A binder for this site on the colicin D immunity protein domain-containing protein has to satisfy two kinds of chemistry at once. Helices present aromatic and aliphatic side chains to be covered, while an adjoining loop mixes hydrophobic groups with acids and backbone amides, which need polar partners when water is displaced.

The target sequence was: MNKRIKLERYILKEYQAKDSQTFLYQLNYEFYFDKEKFSILLNNCNSLAKEYHEFGKSDNYDEVVKSLLAIFEHTLYLFFVHFVENDMFTISNYGKDLTATDVSDYYLQIRDITEKIIL

The starting binder was a nanobody with the sequence: QVQLVESGGGLVQPGGSLRLSCAASGITLRNVVVGWYRQAPGKQRELVARSFLDLPAIYADSVKGRFTISRDNDKSTVYLQMNSLKPEDTAVYYCNIITSGKKNGEIKRSWGQGTQVTVSS

The predicted pose of the binder on its target:
Amino acid sequence: MNKRIKLERYILKEYQAKDSQTFLYQLNYEFYFDKEKFSILLNNCNSLAKEYHEFGKSDNYDEVVKSLLAIFEHTLYLFFVHFVENDMFTISNYGKDLTATDVSDYYLQIRDITEKIIL
Amino acid sequence: QVQLVESGGGLVQPGGSLRLSCAASGITLRNVVVGWYRQAPGKQRELVARSFLDLPAIYADSVKGRFTISRDNDKSTVYLQMNSLKPEDTAVYYCNIITSGKKNGEIKRSWGQGTQVTVSS
């Protein structure tokens, strides 16, 4: 129970993207894809999905899942914007430590979590 | 070339409201980070509000609940609605956009000339 609440608060904090230590803040405002932070986010989403499958929906389930799916949709949209010819938004470390294989693997993980998190 | 022109500043009594506008030319605002900053005499420029796409906007704690950033992408205009103004809000307010180009090392910041907001009885 404590674990589920902590994971839910983590997701809501990421969605707000106000704290400069969150993954989404750094992607949006520093133009940097932090692979360690994103891996932690994915692991926490998987753990939250397990909590929901074992203990059912919480009172916050609808808000948290909407926020989680918004984070995923937004991240995928920014991948799309990066690859479209533009000079407005790009991901600064793509082609360095963030590879095309990483991006495709992240998409598959996002899809898997999306299927698991919806009850 | 990107150009930003702020308007809507002026003198207002405490508790009053102002709406700042920032007309952008030479750029489409849809996928750019937009923001408002302010600088009071003798102080450093500080972030007031920031917006990106349809995510929750970010506000300085001192203006949260009183100020609202918005934009009209079709008119290439950014707004700042300022309610319940306080003397501490007196500053020059600057519109700002931040872009990141394809070359990865080119984060570009464009600024307007600023508009004066004075809150005084």
């Amino acid at each position: 129970m404590n674990k589920r609440i902590k994971l839910e608060r983590y997701i809501l904090k990421e969605y707000q993207a106000k704290d400069s230590q969150t993954f989404l803040y750094q992607l949006n405002y520093e133009f940097y894809f932090d692979k360690e932070k994103f891996s932690i986010l994915l692991n926490n989403c998987n753990s939250l999905a397990k909590e929901y499958h074992e203990f059912g929906k919480s009172d916050n389930y609808d808000e948290v899942v909407k926020s989680l799916l918004a984070i995923f949709e937004h991240t995928l949209y920014l991948f799309f914007v990066h690859f479209v010819e533009n000079d407005m938004f790009t991901i600064s470390n793509y082609g360095k430590d963030l590879t095309a294989t990483d991006v495709s693997d992240y998409y598959l993980q996002i899809r898997d979590i999306t299927e698991k998190i919806i009850l | 070339q990107v150009q930003l022109v702020e308007s809507g500043g002026g003198l207002v009594q405490p508790g009053g409201s102002l709406r700042l506008s920032c007309a952008a030319s030479g750029i489409t605002l849809r996928n750019v980070v937009v923001g408002w900053y302010r600088q009071a005499p003798g102080k450093q420029r500080e972030l007031v509000a920031r917006s990106f796409l349809d995510l929750p906007a970010i506000y300085a704690d001192s203006v949260k609940g009183r100020f609202t950033i918005s934009r009209d992408n079709d008119k290439s205009t950014v707004y700042l609605q300022m309610n319940s103004l306080k003397p501490e809000d007196t500053a020059v307010y600057y519109c700002n956009i931040i872009t990141s180009g394809k070359k990865n090392g080119e984060i570009k910041r464009s600024w307007g000339q600023g508009t004066q907001v004075t809150v005084s009885s």

Numbering runs sequentially along each chain, not by an antibody scheme, and residues belong to the binder unless marked as the target's. All structures were computed, and the consequence of each edit was judged from the predicted interface rather than measured. Each design was compared with its parent, the best binder up to that point.

The first design made the edit R50N in CDR2, where arginine hydrogen-bonded to target Y25 and lay against target Y29. With R50N present, predicted binding appeared essentially unaffected, and the parent was retained. Asparagine kept the contact with target Y29 but lost the hydrogen bond, suggesting that arginine drew little net benefit from that bond.

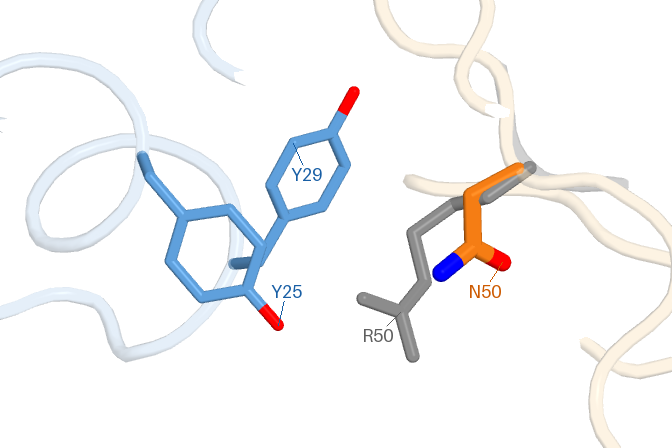
R50N beside target Y25 and Y29, with the old side chain gray, the new one orange and target residues blue. Dashes in these pictures mark polar contacts in a single prediction; the discussion ignores those that don't recur across predictions.

V32L enlarged a CDR1 valine that rested on target M88. So edited, the binder was expected to bind less strongly, and it was set aside. Leucine still reached the methionine, but I58 lost contact with target Y25, and S100 lost a main-chain hydrogen bond to target T90. The extra bulk may have shifted the binder on its site.

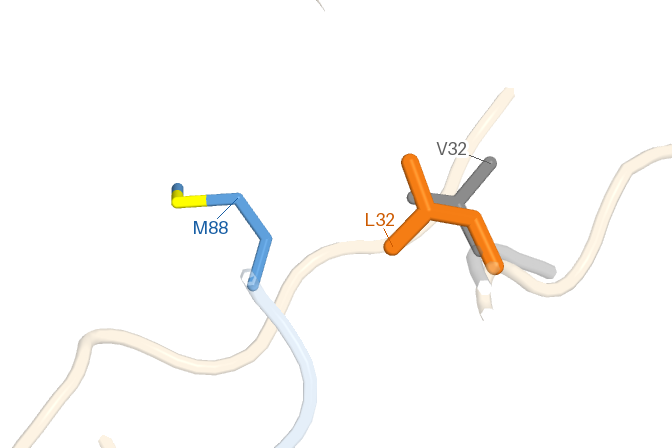
V32L beside target M88.

T28I, V32E and S100V came together. T28 grazed target M88 and V32 lay against it, while S100 in CDR3 touched target F31 and hydrogen-bonded to target M88 and T90. Adding these edits was predicted to make binding far weaker, and none was kept. The binder could no longer be placed reliably. A charge beside methionine and the loss of the serine hydroxyl were both plausible causes, but neither was isolated.

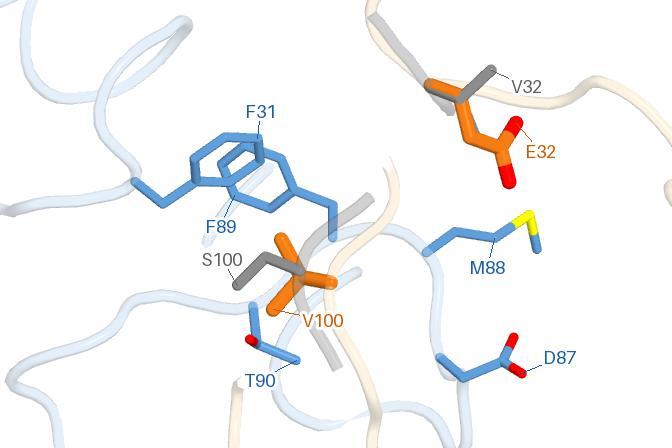
S100V and V32E, laid onto the parent's pose, with target F31, D87, M88, F89 and T90.

V33E and I98M altered a CDR1 contact with target Y29 and a CDR3 contact with target F31, respectively. The prediction placed this design below the parent, which stood. Glutamate still met the tyrosine, and methionine reached both rings, so lost contacts did not explain the decline. Partial burial of a carboxylate might have contributed.

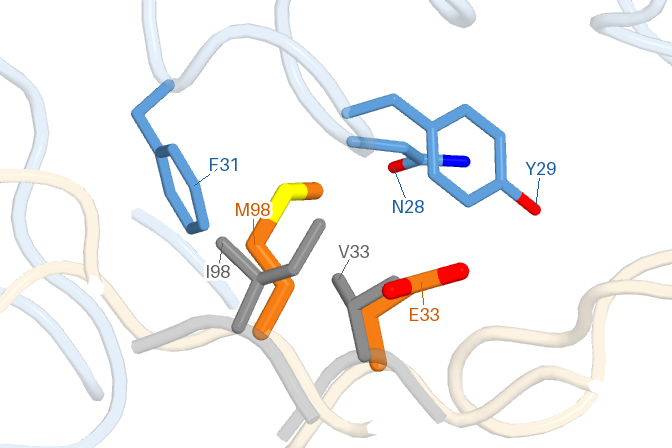
I98M and V33E near target N28, Y29 and F31.

V33F put a ring in place of the same valine beside target Y29, and N104G changed a CDR3 residue with no consistent target contact. The computed effect on binding was strongly unfavorable, and both were dropped. No dependable arrangement of the complex emerged. Crowding by phenylalanine seemed likely, although glycine could also have loosened CDR3.

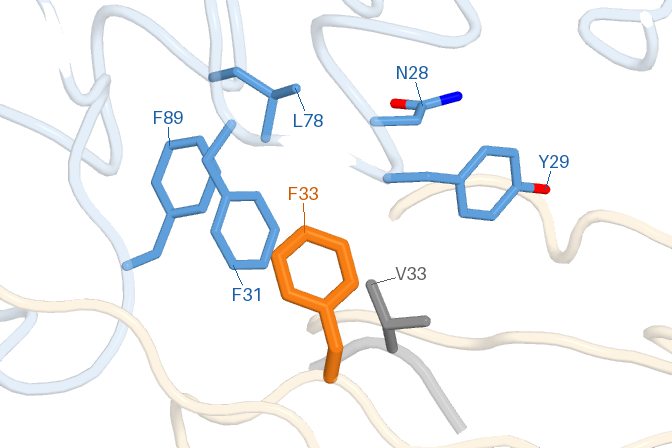
V33F among target N28, Y29, F31, L78 and F89.

V32Y replaced the valine against target M88 with an aromatic residue. In its presence, modelled binding appeared greatly diminished, and valine stayed. The binder's position became uncertain. Taken with the milder penalty for leucine, this suggested a confined space in which the cost rose with side-chain size.

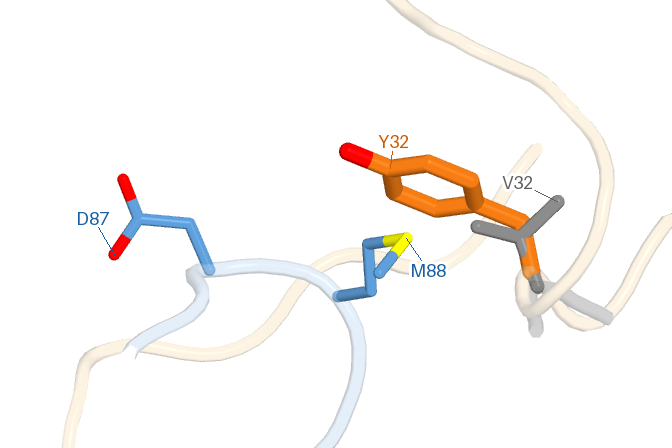
V32Y near target D87 and M88.

V32T and T99A changed two residues that met target M88, from CDR1 and CDR3. The edited binder was expected to bind about as strongly as the parent and did not replace it. Both new side chains kept that contact. Threonine has nearly the shape of valine, consistent with size mattering more than strict hydrophobicity at position 32.

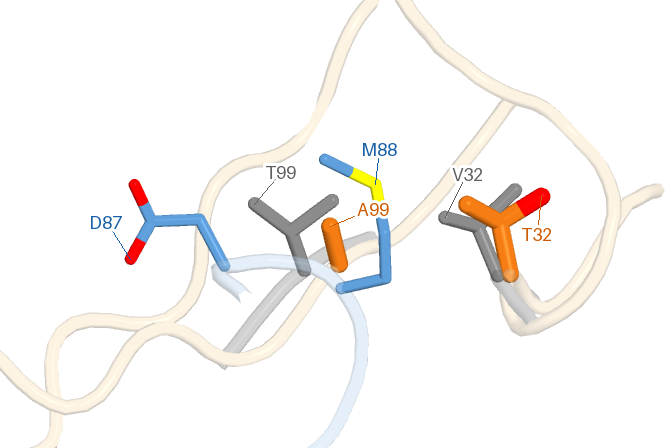
T99A and V32T near target D87 and M88.

R50K exchanged the arginine that bonded to target Y25 and touched target Y29 for another cation. Adding it was predicted to tighten binding, and this design became the parent. Lysine kept the hydrogen bond and lay against both tyrosines, while V33 gained contact with target F31. Its slimmer end probably fitted beside the rings better than the broad guanidinium group, while offering the reach that asparagine lacked.

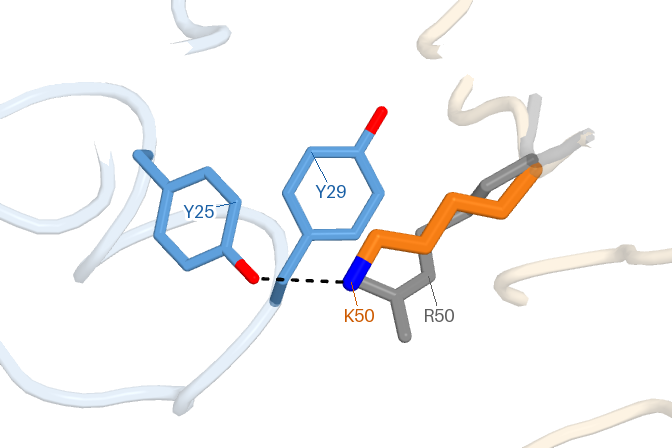
R50K beside target Y25 and Y29.

S51D, F52Y and K103S followed. In CDR2, S51 brushed target Y29 and F52 sat among target N28, Y29, H74, L78 and F89, whereas K103 in CDR3 had no regular partner. The prediction put this design far below the parent, and it was discarded. No trustworthy pose remained. A hydroxyl in that largely hydrophobic pocket, or an acid beside it, could be costly to bury, but the effects were inseparable.

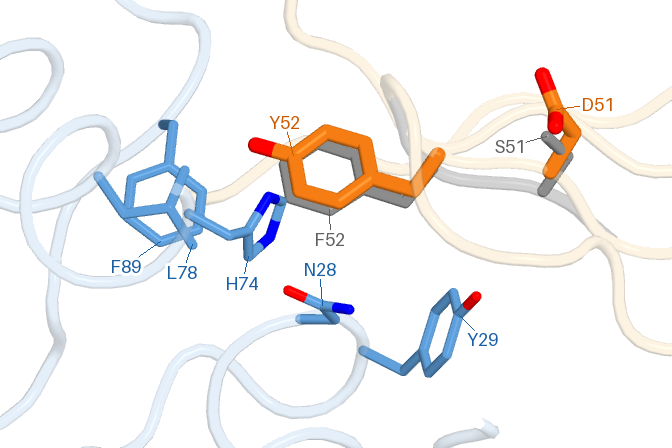
F52Y and S51D among target N28, Y29, H74, L78 and F89.

G101S added a side chain to a CDR3 glycine that skimmed target D87, M88 and T90. Its computed effect on binding was negligible, so glycine remained. Serine only grazed target T90. K102 gained hydrogen bonds to the backbone of target V81 and V84 and a contact with target D87, but V32 left target M88 and S100 lost a bond to target T90. The gains and losses may have cancelled.

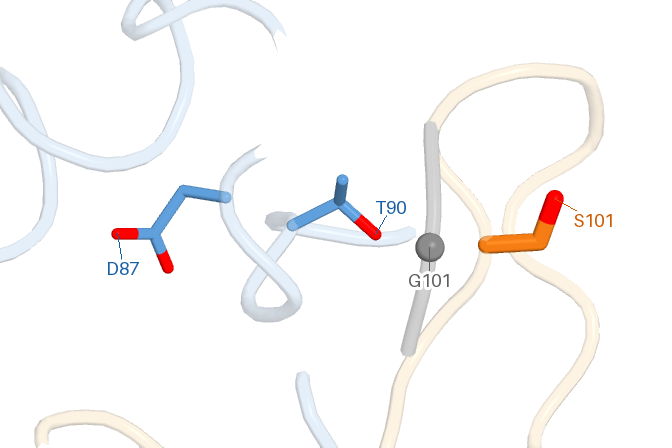
G101S near target D87 and T90.

N31G removed a CDR1 side chain that hydrogen-bonded to target Y77 and lay against target Y77 and V81. With this edit, predicted binding appeared sharply reduced, and asparagine was retained. Glycine made only glancing contact with target M88 and F89. The loss of both bond and packing probably explained the decline, perhaps compounded by a more flexible loop.

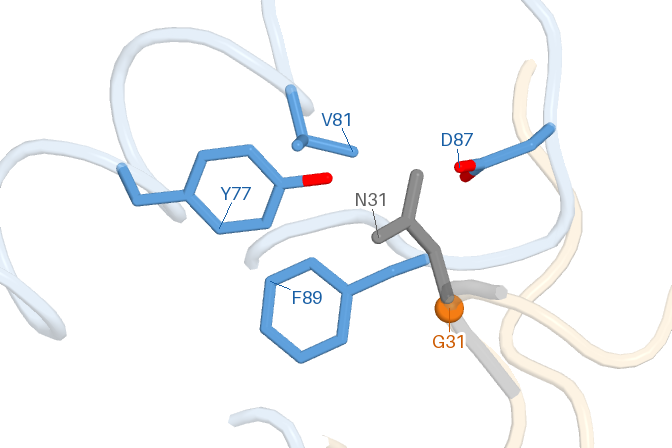
N31G near target Y77, V81, D87 and F89.

L55M, T99F and K102H spanned two loops. L55 in CDR2 contacted target Y15, L24 and H74, while in CDR3 T99 met target M88 and K102 lightly touched target T90. Together the edits were predicted to make binding tighter, and all three were carried forward. M55 and F99 kept their predecessors' partners, and H102 brushed target N86 and T90. Flexible methionine or broad phenylalanine may have covered the same hydrophobic surfaces more fully, but the contacts did not identify a cause.

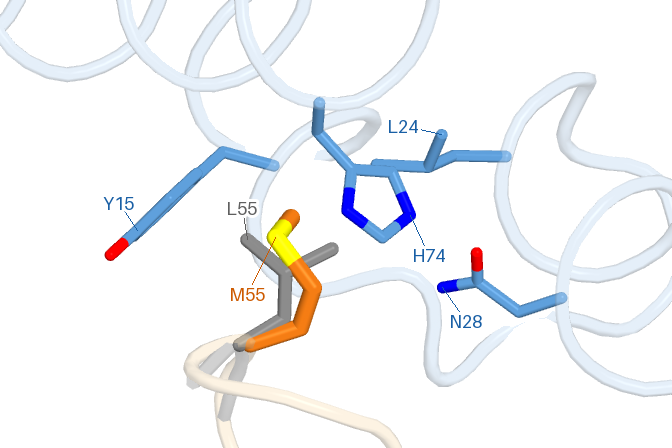
L55M among target Y15, L24, N28 and H74.

G101P and G105R replaced two CDR3 glycines. In this parent the backbone of G101 hydrogen-bonded to target T90, and G105 made no lasting contact. The prediction placed the pair above the parent, and both were adopted. Proline lay against target M88, while arginine touched target T90 and hydrogen-bonded to target H82 and the backbone of target Y94. H102 also settled against target F83, V84 and E85, although V33 lost target F31. Proline may have stiffened the loop while arginine extended the interface, but neither was tested alone.

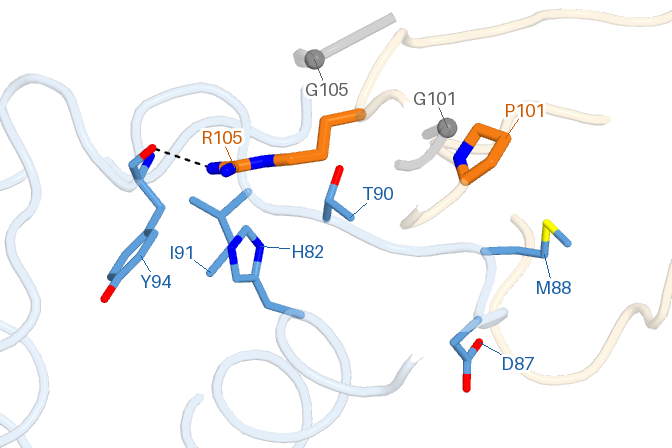
G105R and G101P with target H82, D87, M88, T90, I91 and Y94.

S100Q lengthened the serine that touched target F31, bonded to target T90 and paired with the backbone of target M88, F89 and T90. The computed effect on binding was neutral, and serine was kept. Glutamine added a hydrogen bond to target S92, but the pairing with target F89 disappeared, as did contacts from P101 to target M88 and from H102 to target F83 and V84. Longer reach apparently came at the expense of the neighbouring fit.

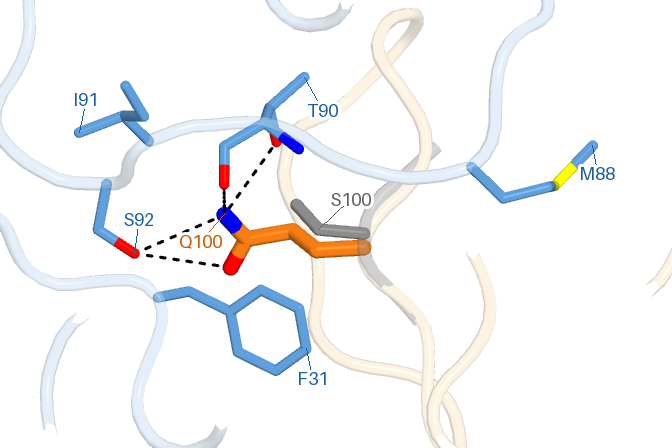
S100Q near target F31, M88, T90, I91 and S92.

N31I replaced an asparagine that by now hydrogen-bonded to target Y77 and D87 and touched target V81. The edited binder was expected to bind less strongly and was not pursued. Isoleucine met target V81, M88 and F89 but made neither bond, and the contacts of P101 and H102 shifted. Hydrophobic packing seemed an incomplete substitute for the amide's polar interactions.

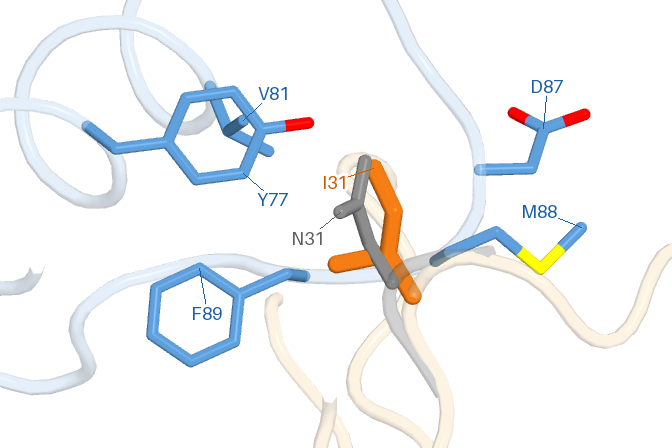
N31I among target Y77, V81, D87, M88 and F89.

L53N and M55Q put amides in CDR2, where leucine had covered target H74 and Y77, and methionine target Y15, L24 and H74. In their presence, modelled binding appeared much diminished, and the parent stood. The binder adopted a different pose, with N53 lacking a stable partner and Q55 just reaching target S92 and K96. The hydrophobic pair had probably helped to seat CDR2 on the helices.

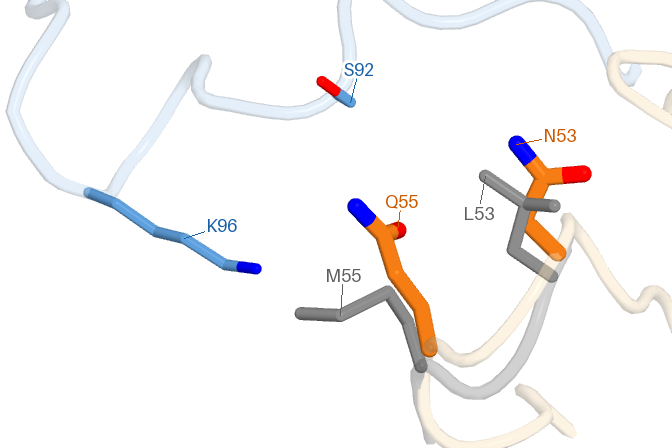
M55Q and L53N, with the parent laid onto the new pose, near target S92 and K96.

N31S was combined with the reversions K50R and P101G. N31 had engaged target Y77, V81 and D87, K50 target Y25 and Y29, and P101 target M88. The prediction ranked this design below the parent, which was retained. Serine kept only the bond to target D87, arginine only the contact with target Y29, and glycine merely grazed target T90. S100 also lost backbone pairing with target F89 and T90, so the cost may have been spread over all three loops.

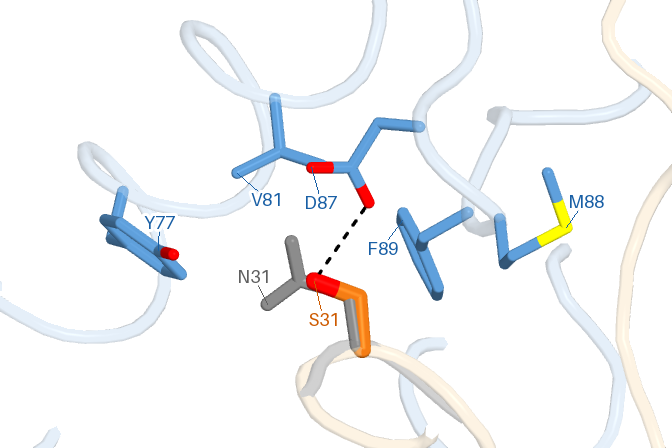
N31S near target Y77, V81, D87, M88 and F89.

K50R and S100T changed the lysine against target Y25 and Y29 and the serine paired with the target's loop. The computed effect on binding was unfavorable, and neither was adopted. Arginine again missed target Y25, while threonine kept most of serine's contacts but not the backbone bond to target F89. Added packing by V33, H102 and R105 apparently did not compensate. The earlier advantage of lysine implicated the reversion, without excluding a cost from threonine.

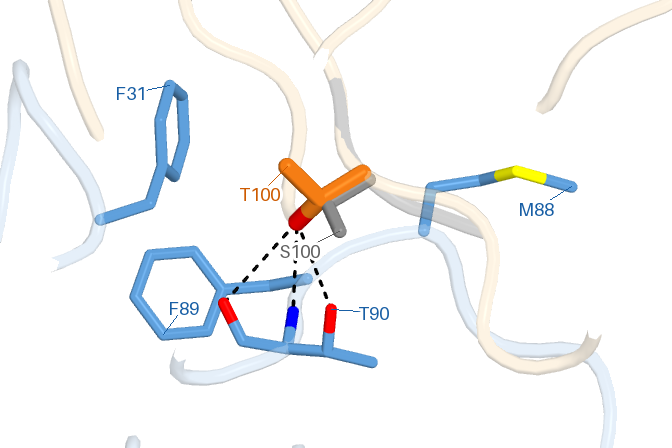
S100T near target F31, M88, F89 and T90.

The best design overall carried R50K, L55M, T99F, G101P, K102H and G105R. It was predicted to bind far better than the starting nanobody, through a confidently modelled interface.

Its sequence was: QVQLVESGGGLVQPGGSLRLSCAASGITLRNVVVGWYRQAPGKQRELVAKSFLDMPAIYADSVKGRFTISRDNDKSTVYLQMNSLKPEDTAVYYCNIIFSPHKNREIKRSWGQGTQVTVSS

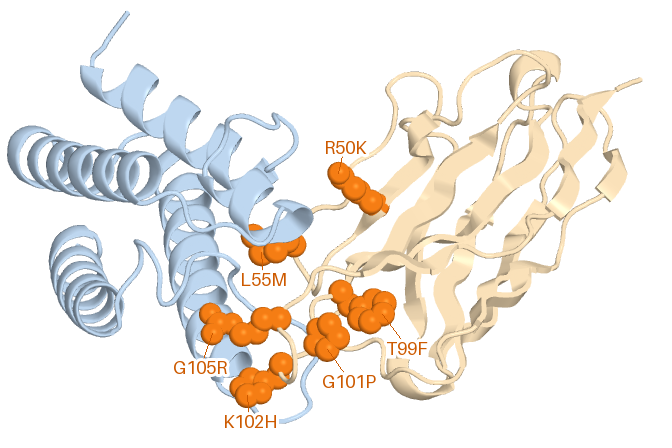
The final complex, with the target pale blue, the binder pale orange and side chains that differ from the start as orange spheres.

Against the target's helices, the predictions favored a hydrophobic CDR2, with F52 in its pocket and L53 and M55 around target H74, together with lysine at position 50 against target Y25 and Y29. In CDR1 they favored asparagine at 31, bridging target Y77 and D87, and compact side chains at 32 and 33. In CDR3 they favored backbone pairing from position 100 to the target's loop, where no design with a replacement improved on serine. F99 and P101 against target M88, and H102 and R105 along the adjoining surface, were favored as parts of combined edits. The changes to avoid were bulk at 32 and loss of the amide at 31, and, less certainly because the edits came in groups, acids at 32 or 33, a ring at 33, and added polarity across the hydrophobic face of CDR2.